The nanobody covered a patch of the UPF0102 protein BU251_01260 from Velamenicoccus archaeovorus made up of neighbouring strands, the end of a helix and the adjoining loops. All structures and binding effects described here were computed, and none was measured.

Target: MSPHSFSVVSDKLTLGQWGEQEAVRLLRKAGYRILELNVRTPVGEIDIVARQGGVLVFVEVRTRRGADGICRAMESVDAKKQGRLDRLALWYLKERNLFGCRARFDVVAVCQDAQGPSARLIRDAFHSARGL

Starting nanobody: QVQLQESGGGLVQAGGSLRLSCAASGSLSDFYIIDWDRQAPGKQRELVATIFRGNGPNYADSVKGRFTISRDNAKNTVYLQMNSLKPEDTAVYYCNAQSLARPPRDPEYWGQGTQVTVSS

Predicted starting complex, target first:
Amino acid sequence: MSPHSFSVVSDKLTLGQWGEQEAVRLLRKAGYRILELNVRTPVGEIDIVARQGGVLVFVEVRTRRGADGICRAMESVDAKKQGRLDRLALWYLKERNLFGCRARFDVVAVCQDAQGPSARLIRDAFHSARGL
Amino acid sequence: QVQLQESGGGLVQAGGSLRLSCAASGSLSDFYIIDWDRQAPGKQRELVATIFRGNGPNYADSVKGRFTISRDNAKNTVYLQMNSLKPEDTAVYYCNAQSLARPPRDPEYWGQGTQVTVSS
């Protein structure tokens, strides 16, 4: 087994920050317009807020080291996480006065392996319990 | 139907200031999101600043602390105050407005753009 290499995350970027940059790159290529990054709220942080096709999109970024198969495992969002993301979105809609807008939740799964980044976009990854 | 008209561009020396205006033919309070974008020669259009109907404008990192977006709903106008201008701010600046209402008929409107040139 080769010695474990030092972290691939530079002093300027954590793994999570790098993953978010890769997600932004993917979203822009897919025709999204990024509105905000890393929005802090009283109940947590929204990774990315974007627009696509007349829809306001809340994007959760999941980042891990490993092969693309690990990215596919990261595509789903469990019910507890869905609830938290729903609360984040409701806060954002109230704060920006965006009630009445069409909205959805997307996931970007980012993995880094020896051959470089691998990213997957999962549109409409789950539905809001509150009917957003 | 909404029309957007940008104005206030021009030639300015580095370190100088300009104020761009985006006048709308309809009520700006009907739009959820209003942006300023810019496109430099040979580059893709990029988001510069966003103003919402609610709290908190948002800015691109490259302009934070130098640019301020604001609006005057009575005049149906959005402004971009640009201070401490740099040659890399040279671009055509566009105003964009989005309704995002259901069902979307025309999700966004664009102005024709105004040229900003910052000399070194």
């Amino acid at each position: 087994m080769s010695p474990h290499s030092f972290s691939v995350v530079s002093d300027k970027l954590t793994l999570g920050q790098w993953g978010e940059q890769e997600a932004v790159r993917l979203l822009r290529k897919a025709g999204y317009r990024i509105l905000e990054l890393n929005v802090r709220t009283p109940v947590g942080e929204i990774d990315i807020v974007a627009r696509q096709g007349g829809v306001l999109v809340f994007v959760e970024v999941r980042t891990r080291r490993g092969a693309d198969g690990i990215c596919r495992a990261m595509e789903s969002v469990d019910a507890k996480k869905q609830g938290r993301l729903d609360r984040l979105a409701l806060w954002y809609l109230k704060e920006r006065n965006l009630f009445g807008c069409r909205a959805r939740f997307d996931v970007v799964a980012v993995c880094q392996d020896a051959q470089g980044p691998s990213a997957r976009l999962i549109r409409d990854a789950f539905h809001s319990a509150r009917g957003l | 139907q909404v029309q957007l008209q940008e104005s206030g561009g021009g030639l300015v020396q580095a370190g100088g200031s300009l104020r761009l205006s985006c006048a709308a033919s309809g009520s700006l309070s009907d739009f959820y999101i209003i942006d300023w974008d810019r496109q430099a020669p040979g580059k893709q259009r990029e988001l510069v600043a966003t103003i919402f109907r609610g709290n908190g404008p948002n800015y691109a990192d490259s302009v934070k602390g130098r640019f301020t977006i604001s609006r005057d709903n009575a005049k149906n106008t959005v402004y971009l105050q640009m201070n401490s201008l740099k040659p890399e701010d040279t671009a055509v600046y566009y105003c964009n407005a989005q309704s995002l209402a259901r069902p979307p008929r025309d999700p966004e409107y664009w102005g024709q753009g105004t040229q900003v040139t910052v000399s070194s």

Numbering ran sequentially along each chain, without an antibody scheme. The target's strands presented R33, L35, E36 and R51, its helix ended with E95 and R96, and a loop continued from N97 to R102. Every mutation was made in the binder, on the best design so far, called the reference.

Trial 1, G56V, gave a better predicted binder than the starting design. The CDR2 glycine had only grazed the target's R96, whereas valine rested against both E95 and R96, plausibly covering their nonpolar stems. Nearby, binder F52 reached target L98 and binder R53 hydrogen-bonded to the target's N97 backbone, although binder N55 lost some of its hold on the helix. G56V was carried forward.

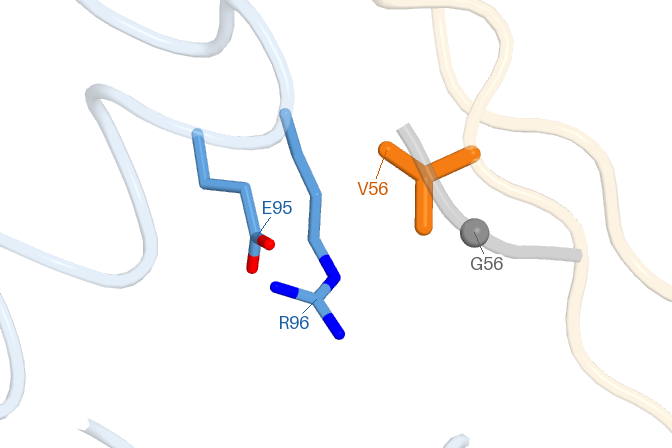
G56V beside target E95 and R96, with the old side chain gray, the new one orange and target residues blue. Dashes in these pictures mark polar contacts in a single prediction; the text goes by what most predictions agree on, which may be fewer bonds.

In trial 2, the R53P variant, modelled with the target, seemed a weaker binder. Proline touched target L98 but could not supply the CDR2 arginine's hydrogen bond to the target's N97 backbone. Binder Y32 also lost contacts along target L98 to G100, and new contacts elsewhere apparently did not compensate.

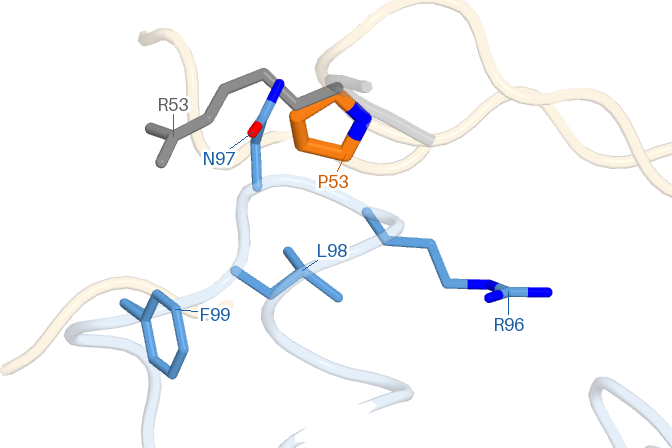
R53P with target R96, N97, L98 and F99.

Trial 3, I33D, was dropped, with far worse predicted binding. The CDR1 isoleucine had lain against target R51, and the variant could not be placed reliably on the target. A carboxylate near arginine might look attractive, but this position probably needed nonpolar bulk, especially with the binder's acidic D35 already close by.

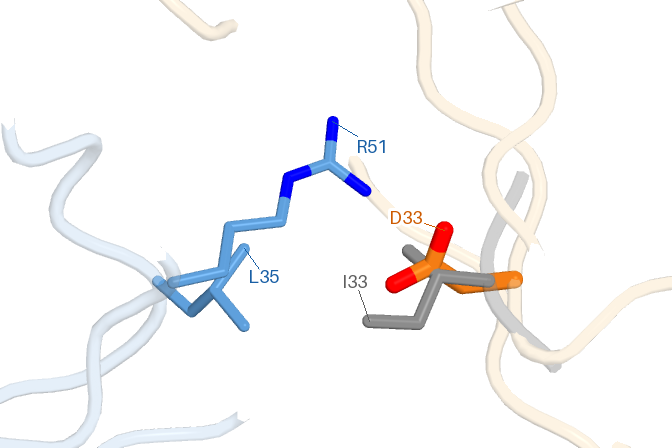
I33D laid onto the reference pose, with target L35 and R51.

The binder with F52W, in trial 4, was predicted to underperform the reference badly. The CDR2 phenylalanine had nestled among target E36, R96 and L98, bridging strand, helix and loop. With tryptophan no dependable complex emerged, suggesting that the larger ring did not fit.

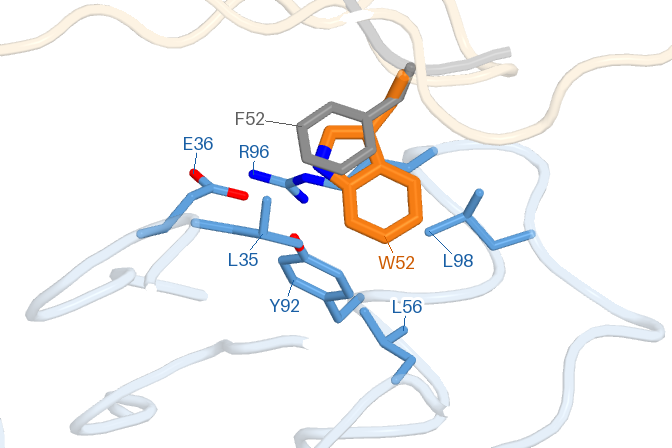
F52W laid onto the reference pose, with target L35, E36, L56, Y92, R96 and L98.

In trial 5, R102S was predicted to bind about as well as the reference, which was retained. The CDR3 arginine had leaned on the target's own R102, and serine only brushed it. That contact between like-charged side chains apparently contributed little.

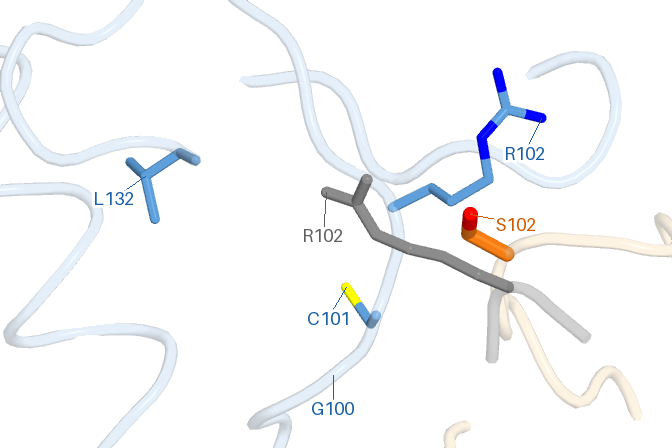
R102S with target G100, C101, R102 and L132.

Trial 6, G54L, seemed a much weaker binder in the model. The CDR2 glycine had formed a main-chain hydrogen bond with target R96, and the variant's placement was uncertain. Glycine allows close approach and unusual backbone angles, either of which leucine may have prevented.

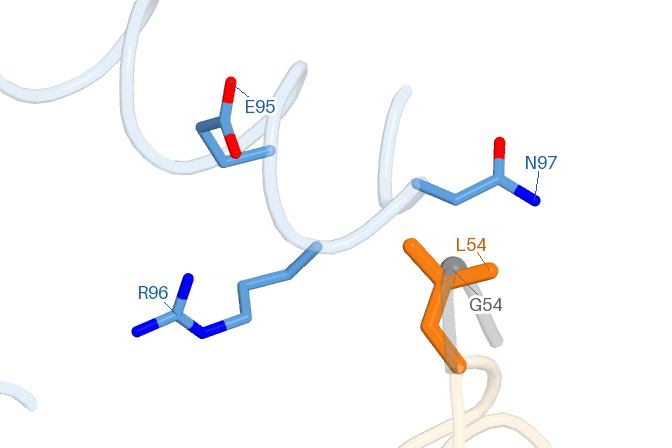
G54L with target E95, R96 and N97.

Trial 7, N58Y, was discarded, as predicted binding fell sharply. The CDR2 asparagine had hydrogen-bonded to the target's L35 backbone and touched its E36. Tyrosine left no trustworthy binding mode, perhaps because a broad, rigid ring could not be accommodated against the strand.

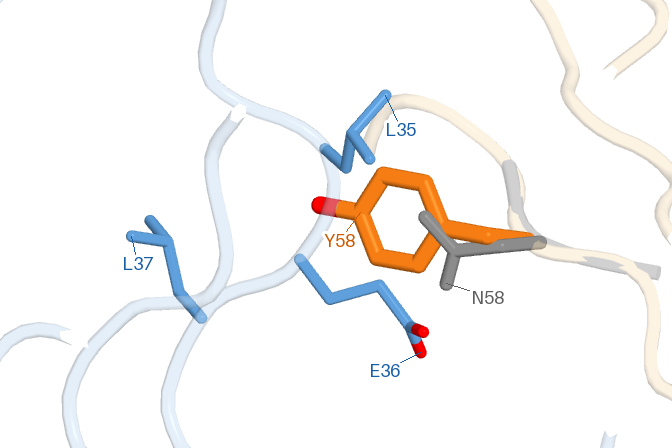
N58Y laid onto the reference pose, with target L35, E36 and L37.

The binder with N96S, in trial 8, fell short of the reference in the prediction. The asparagine at the base of CDR3 had hydrogen-bonded to target R51, while serine, probably too short for that, merely skimmed target R33. Binder Q98 also lost its packing against R51, and binder Y32 and R53 each loosened their contact with the target loop.

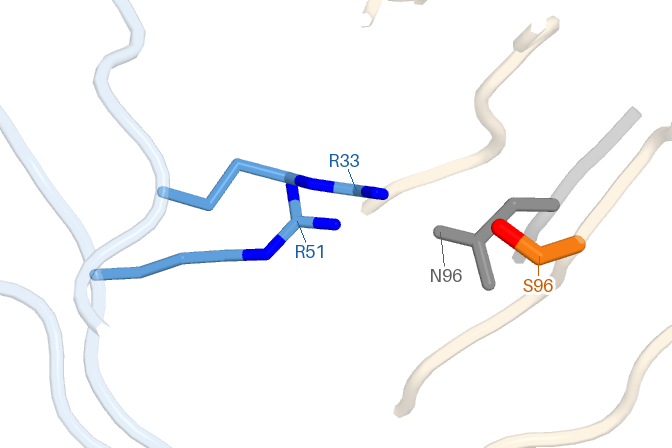
N96S with target R33 and R51.

In trial 9, F52V was a far worse predicted binder than the reference. No reliable arrangement replaced the ring's contacts with target E36, R96 and L98. Valine was nonpolar but presumably too small to span them. Together with tryptophan, this suggested a need for a particular size and shape.

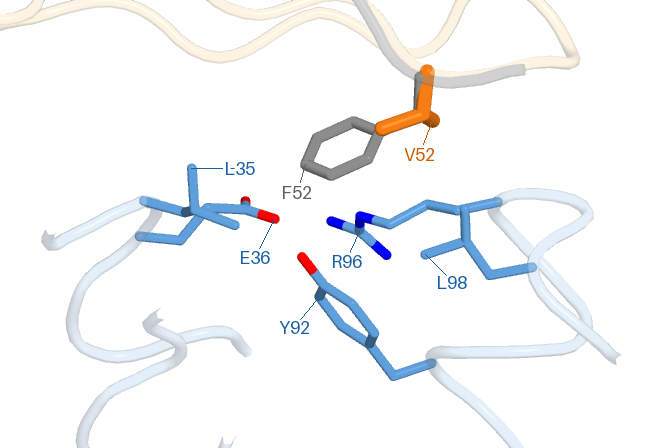
F52V laid onto the reference pose, with target L35, E36, Y92, R96 and L98.

Trial 10, N58K, looked no different as a binder when modelled, and was not adopted. Lysine gave up the hydrogen bond to the target's L35 backbone and formed a salt bridge with its E36, but also brought positive charge near its R96. These effects may have cancelled, even with a new salt bridge from binder E108 to target R51. Unlike tyrosine, a slender, flexible side chain was tolerated.

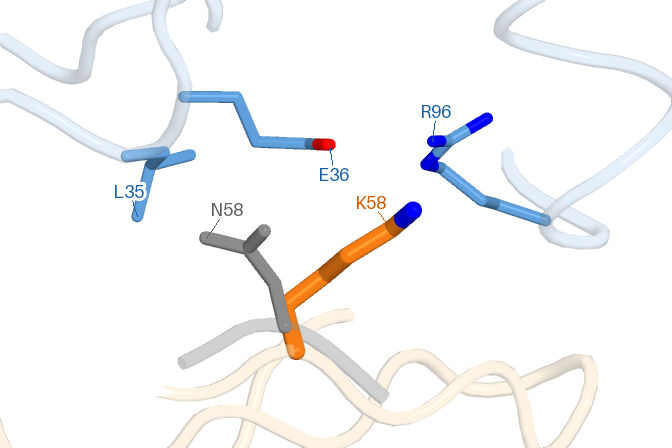
N58K with target L35, E36 and R96.

Trial 11, F52P, was set aside with much poorer predicted binding. Again the complex could not be modelled with confidence. Proline lacked the reach to fill the space among target E36, R96 and L98, and may also have distorted CDR2.

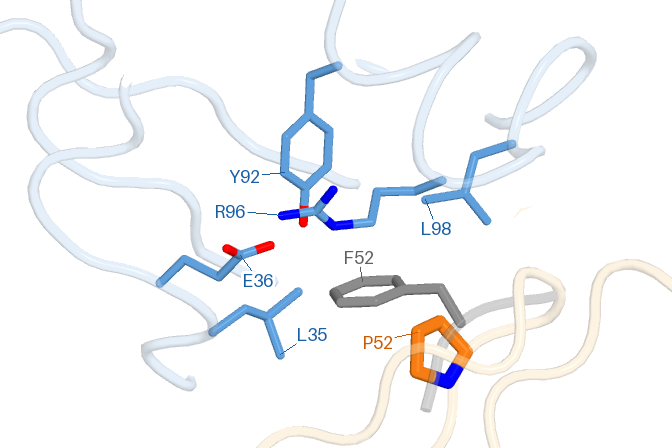
F52P with target L35, E36, Y92, R96 and L98.

The binder with V56I, in trial 12, roughly matched the reference in predicted binding. Isoleucine stayed against target R96 but no longer touched E95, and binder Y32 gained a hydrogen bond to the target's G100 backbone. Either branched nonpolar side chain seemed sufficient, and valine stayed.

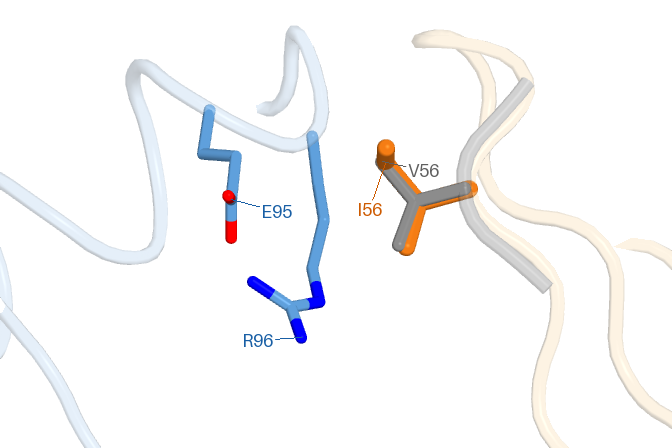
V56I with target E95 and R96.

In trial 13, Q98A was a far better predicted binder than the reference. The CDR3 glutamine had both touched and hydrogen-bonded to target R51, while alanine kept only the nonpolar contact. Binder E108 gained a salt bridge with R51, and binder Y32 a hydrogen bond to the target's C101 backbone. Removing a long polar side chain may have let the surfaces settle together. The salt bridge alone was an unlikely explanation, since it had also appeared with N58K without a net gain. G56V+Q98A became the reference.

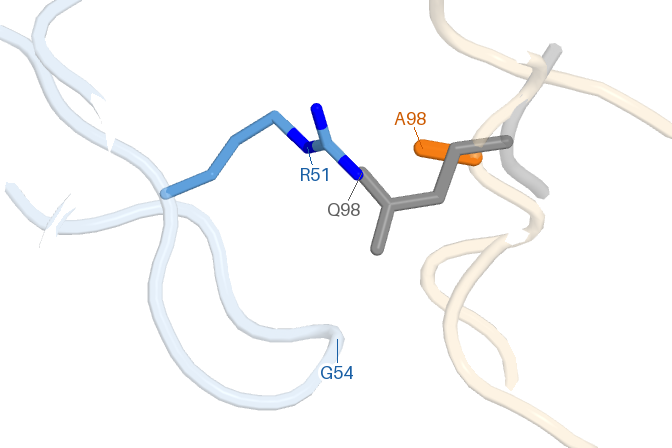
Q98A with target R51 and G54.

Trial 14, A98V, seemed neither stronger nor weaker in the model, so alanine remained. Valine also lay against target R51. Binder L47 gained contact with target R33, while the binder's D35 lost its salt bridge to target R51 and its Y32 lost the bond to target C101. Those losses carried no clear cost, so compact nonpolar character at position 98 seemed to matter more than either bond.

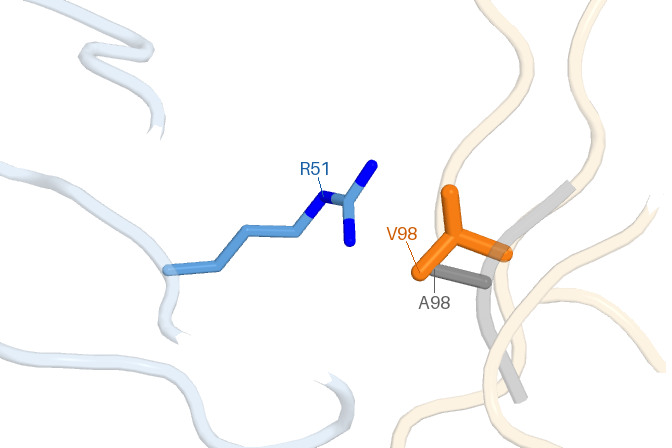
A98V with target R51.

Trial 15, R53Y, was dropped for far worse predicted binding. In the current reference, the arginine hydrogen-bonded to the target backbone at N97 and F99. The tyrosine variant found no convincing position on the target. Like proline, it lacked the long, flexible hydrogen-bond donor that this loop appeared to favor.

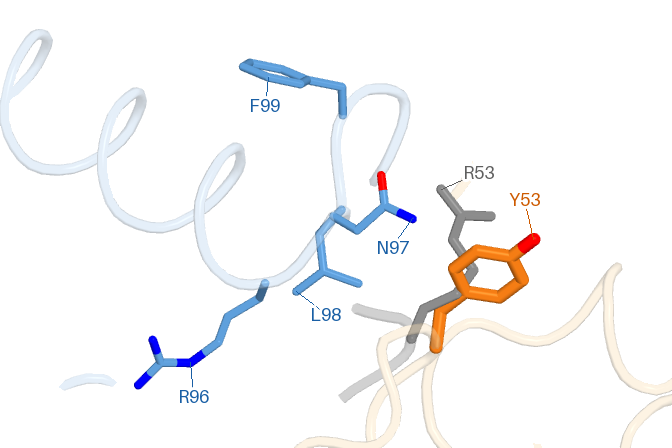
R53Y with target R96, N97, L98 and F99.

The binder with Y32T, in trial 16, was predicted to underperform the reference. The CDR1 tyrosine had lain along target L98, G100 and C101 and hydrogen-bonded to the backbone of F99 and C101. Threonine, with a hydroxyl but little reach, kept only a contact with C101. Binder A98 and L100 also lost contact with target R51 and V55, respectively, and a new main-chain bond from binder R102 to target G100 apparently could not make up the difference.

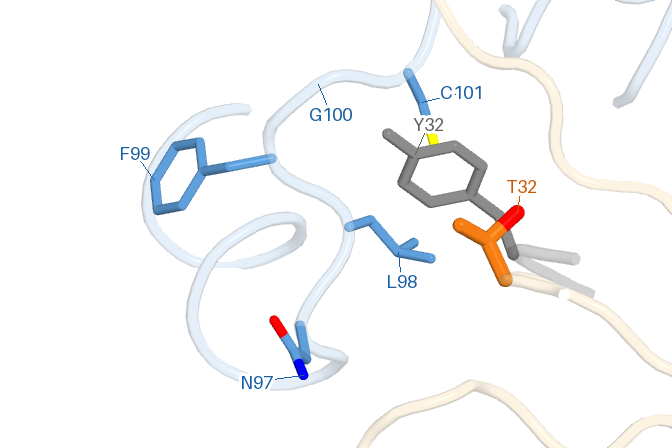
Y32T with target N97, L98, F99, G100 and C101.

The best design overall was G56V+Q98A, with a confidently modelled interface and far better predicted binding than the start.

Final nanobody: QVQLQESGGGLVQAGGSLRLSCAASGSLSDFYIIDWDRQAPGKQRELVATIFRGNVPNYADSVKGRFTISRDNAKNTVYLQMNSLKPEDTAVYYCNAASLARPPRDPEYWGQGTQVTVSS

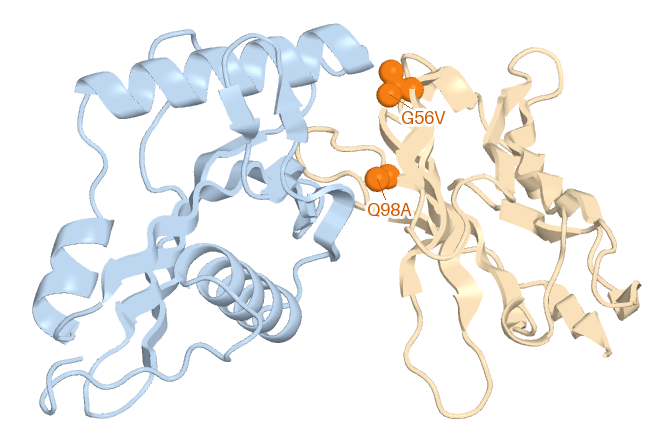
The final complex, with the target pale blue, the binder pale orange and the side chains that differ from the start as orange spheres.

For this target, the predictions favored a close fit around the helix end: binder F52 between target E36, R96 and L98, glycine at binder position 54, and valine or isoleucine at 56. Along the following target loop, they favored binder Y32 and R53, both long enough to hydrogen-bond to its backbone. Around target R51, they favored nonpolar I33, hydrogen-bonding N96 and a small nonpolar residue at binder position 98. Binder D35, D37 and E108 paired with the target's strand arginines, and binder L100 met the target's C101 and R102, though none of these binder residues was mutated. Position 58 accepted asparagine or lysine, and 102 arginine or serine. The changes to avoid, by prediction, were resizing F52, adding bulky groups at 54 or 58, placing an acid at 33, shortening 32 or 96, and replacing R53 with a ring.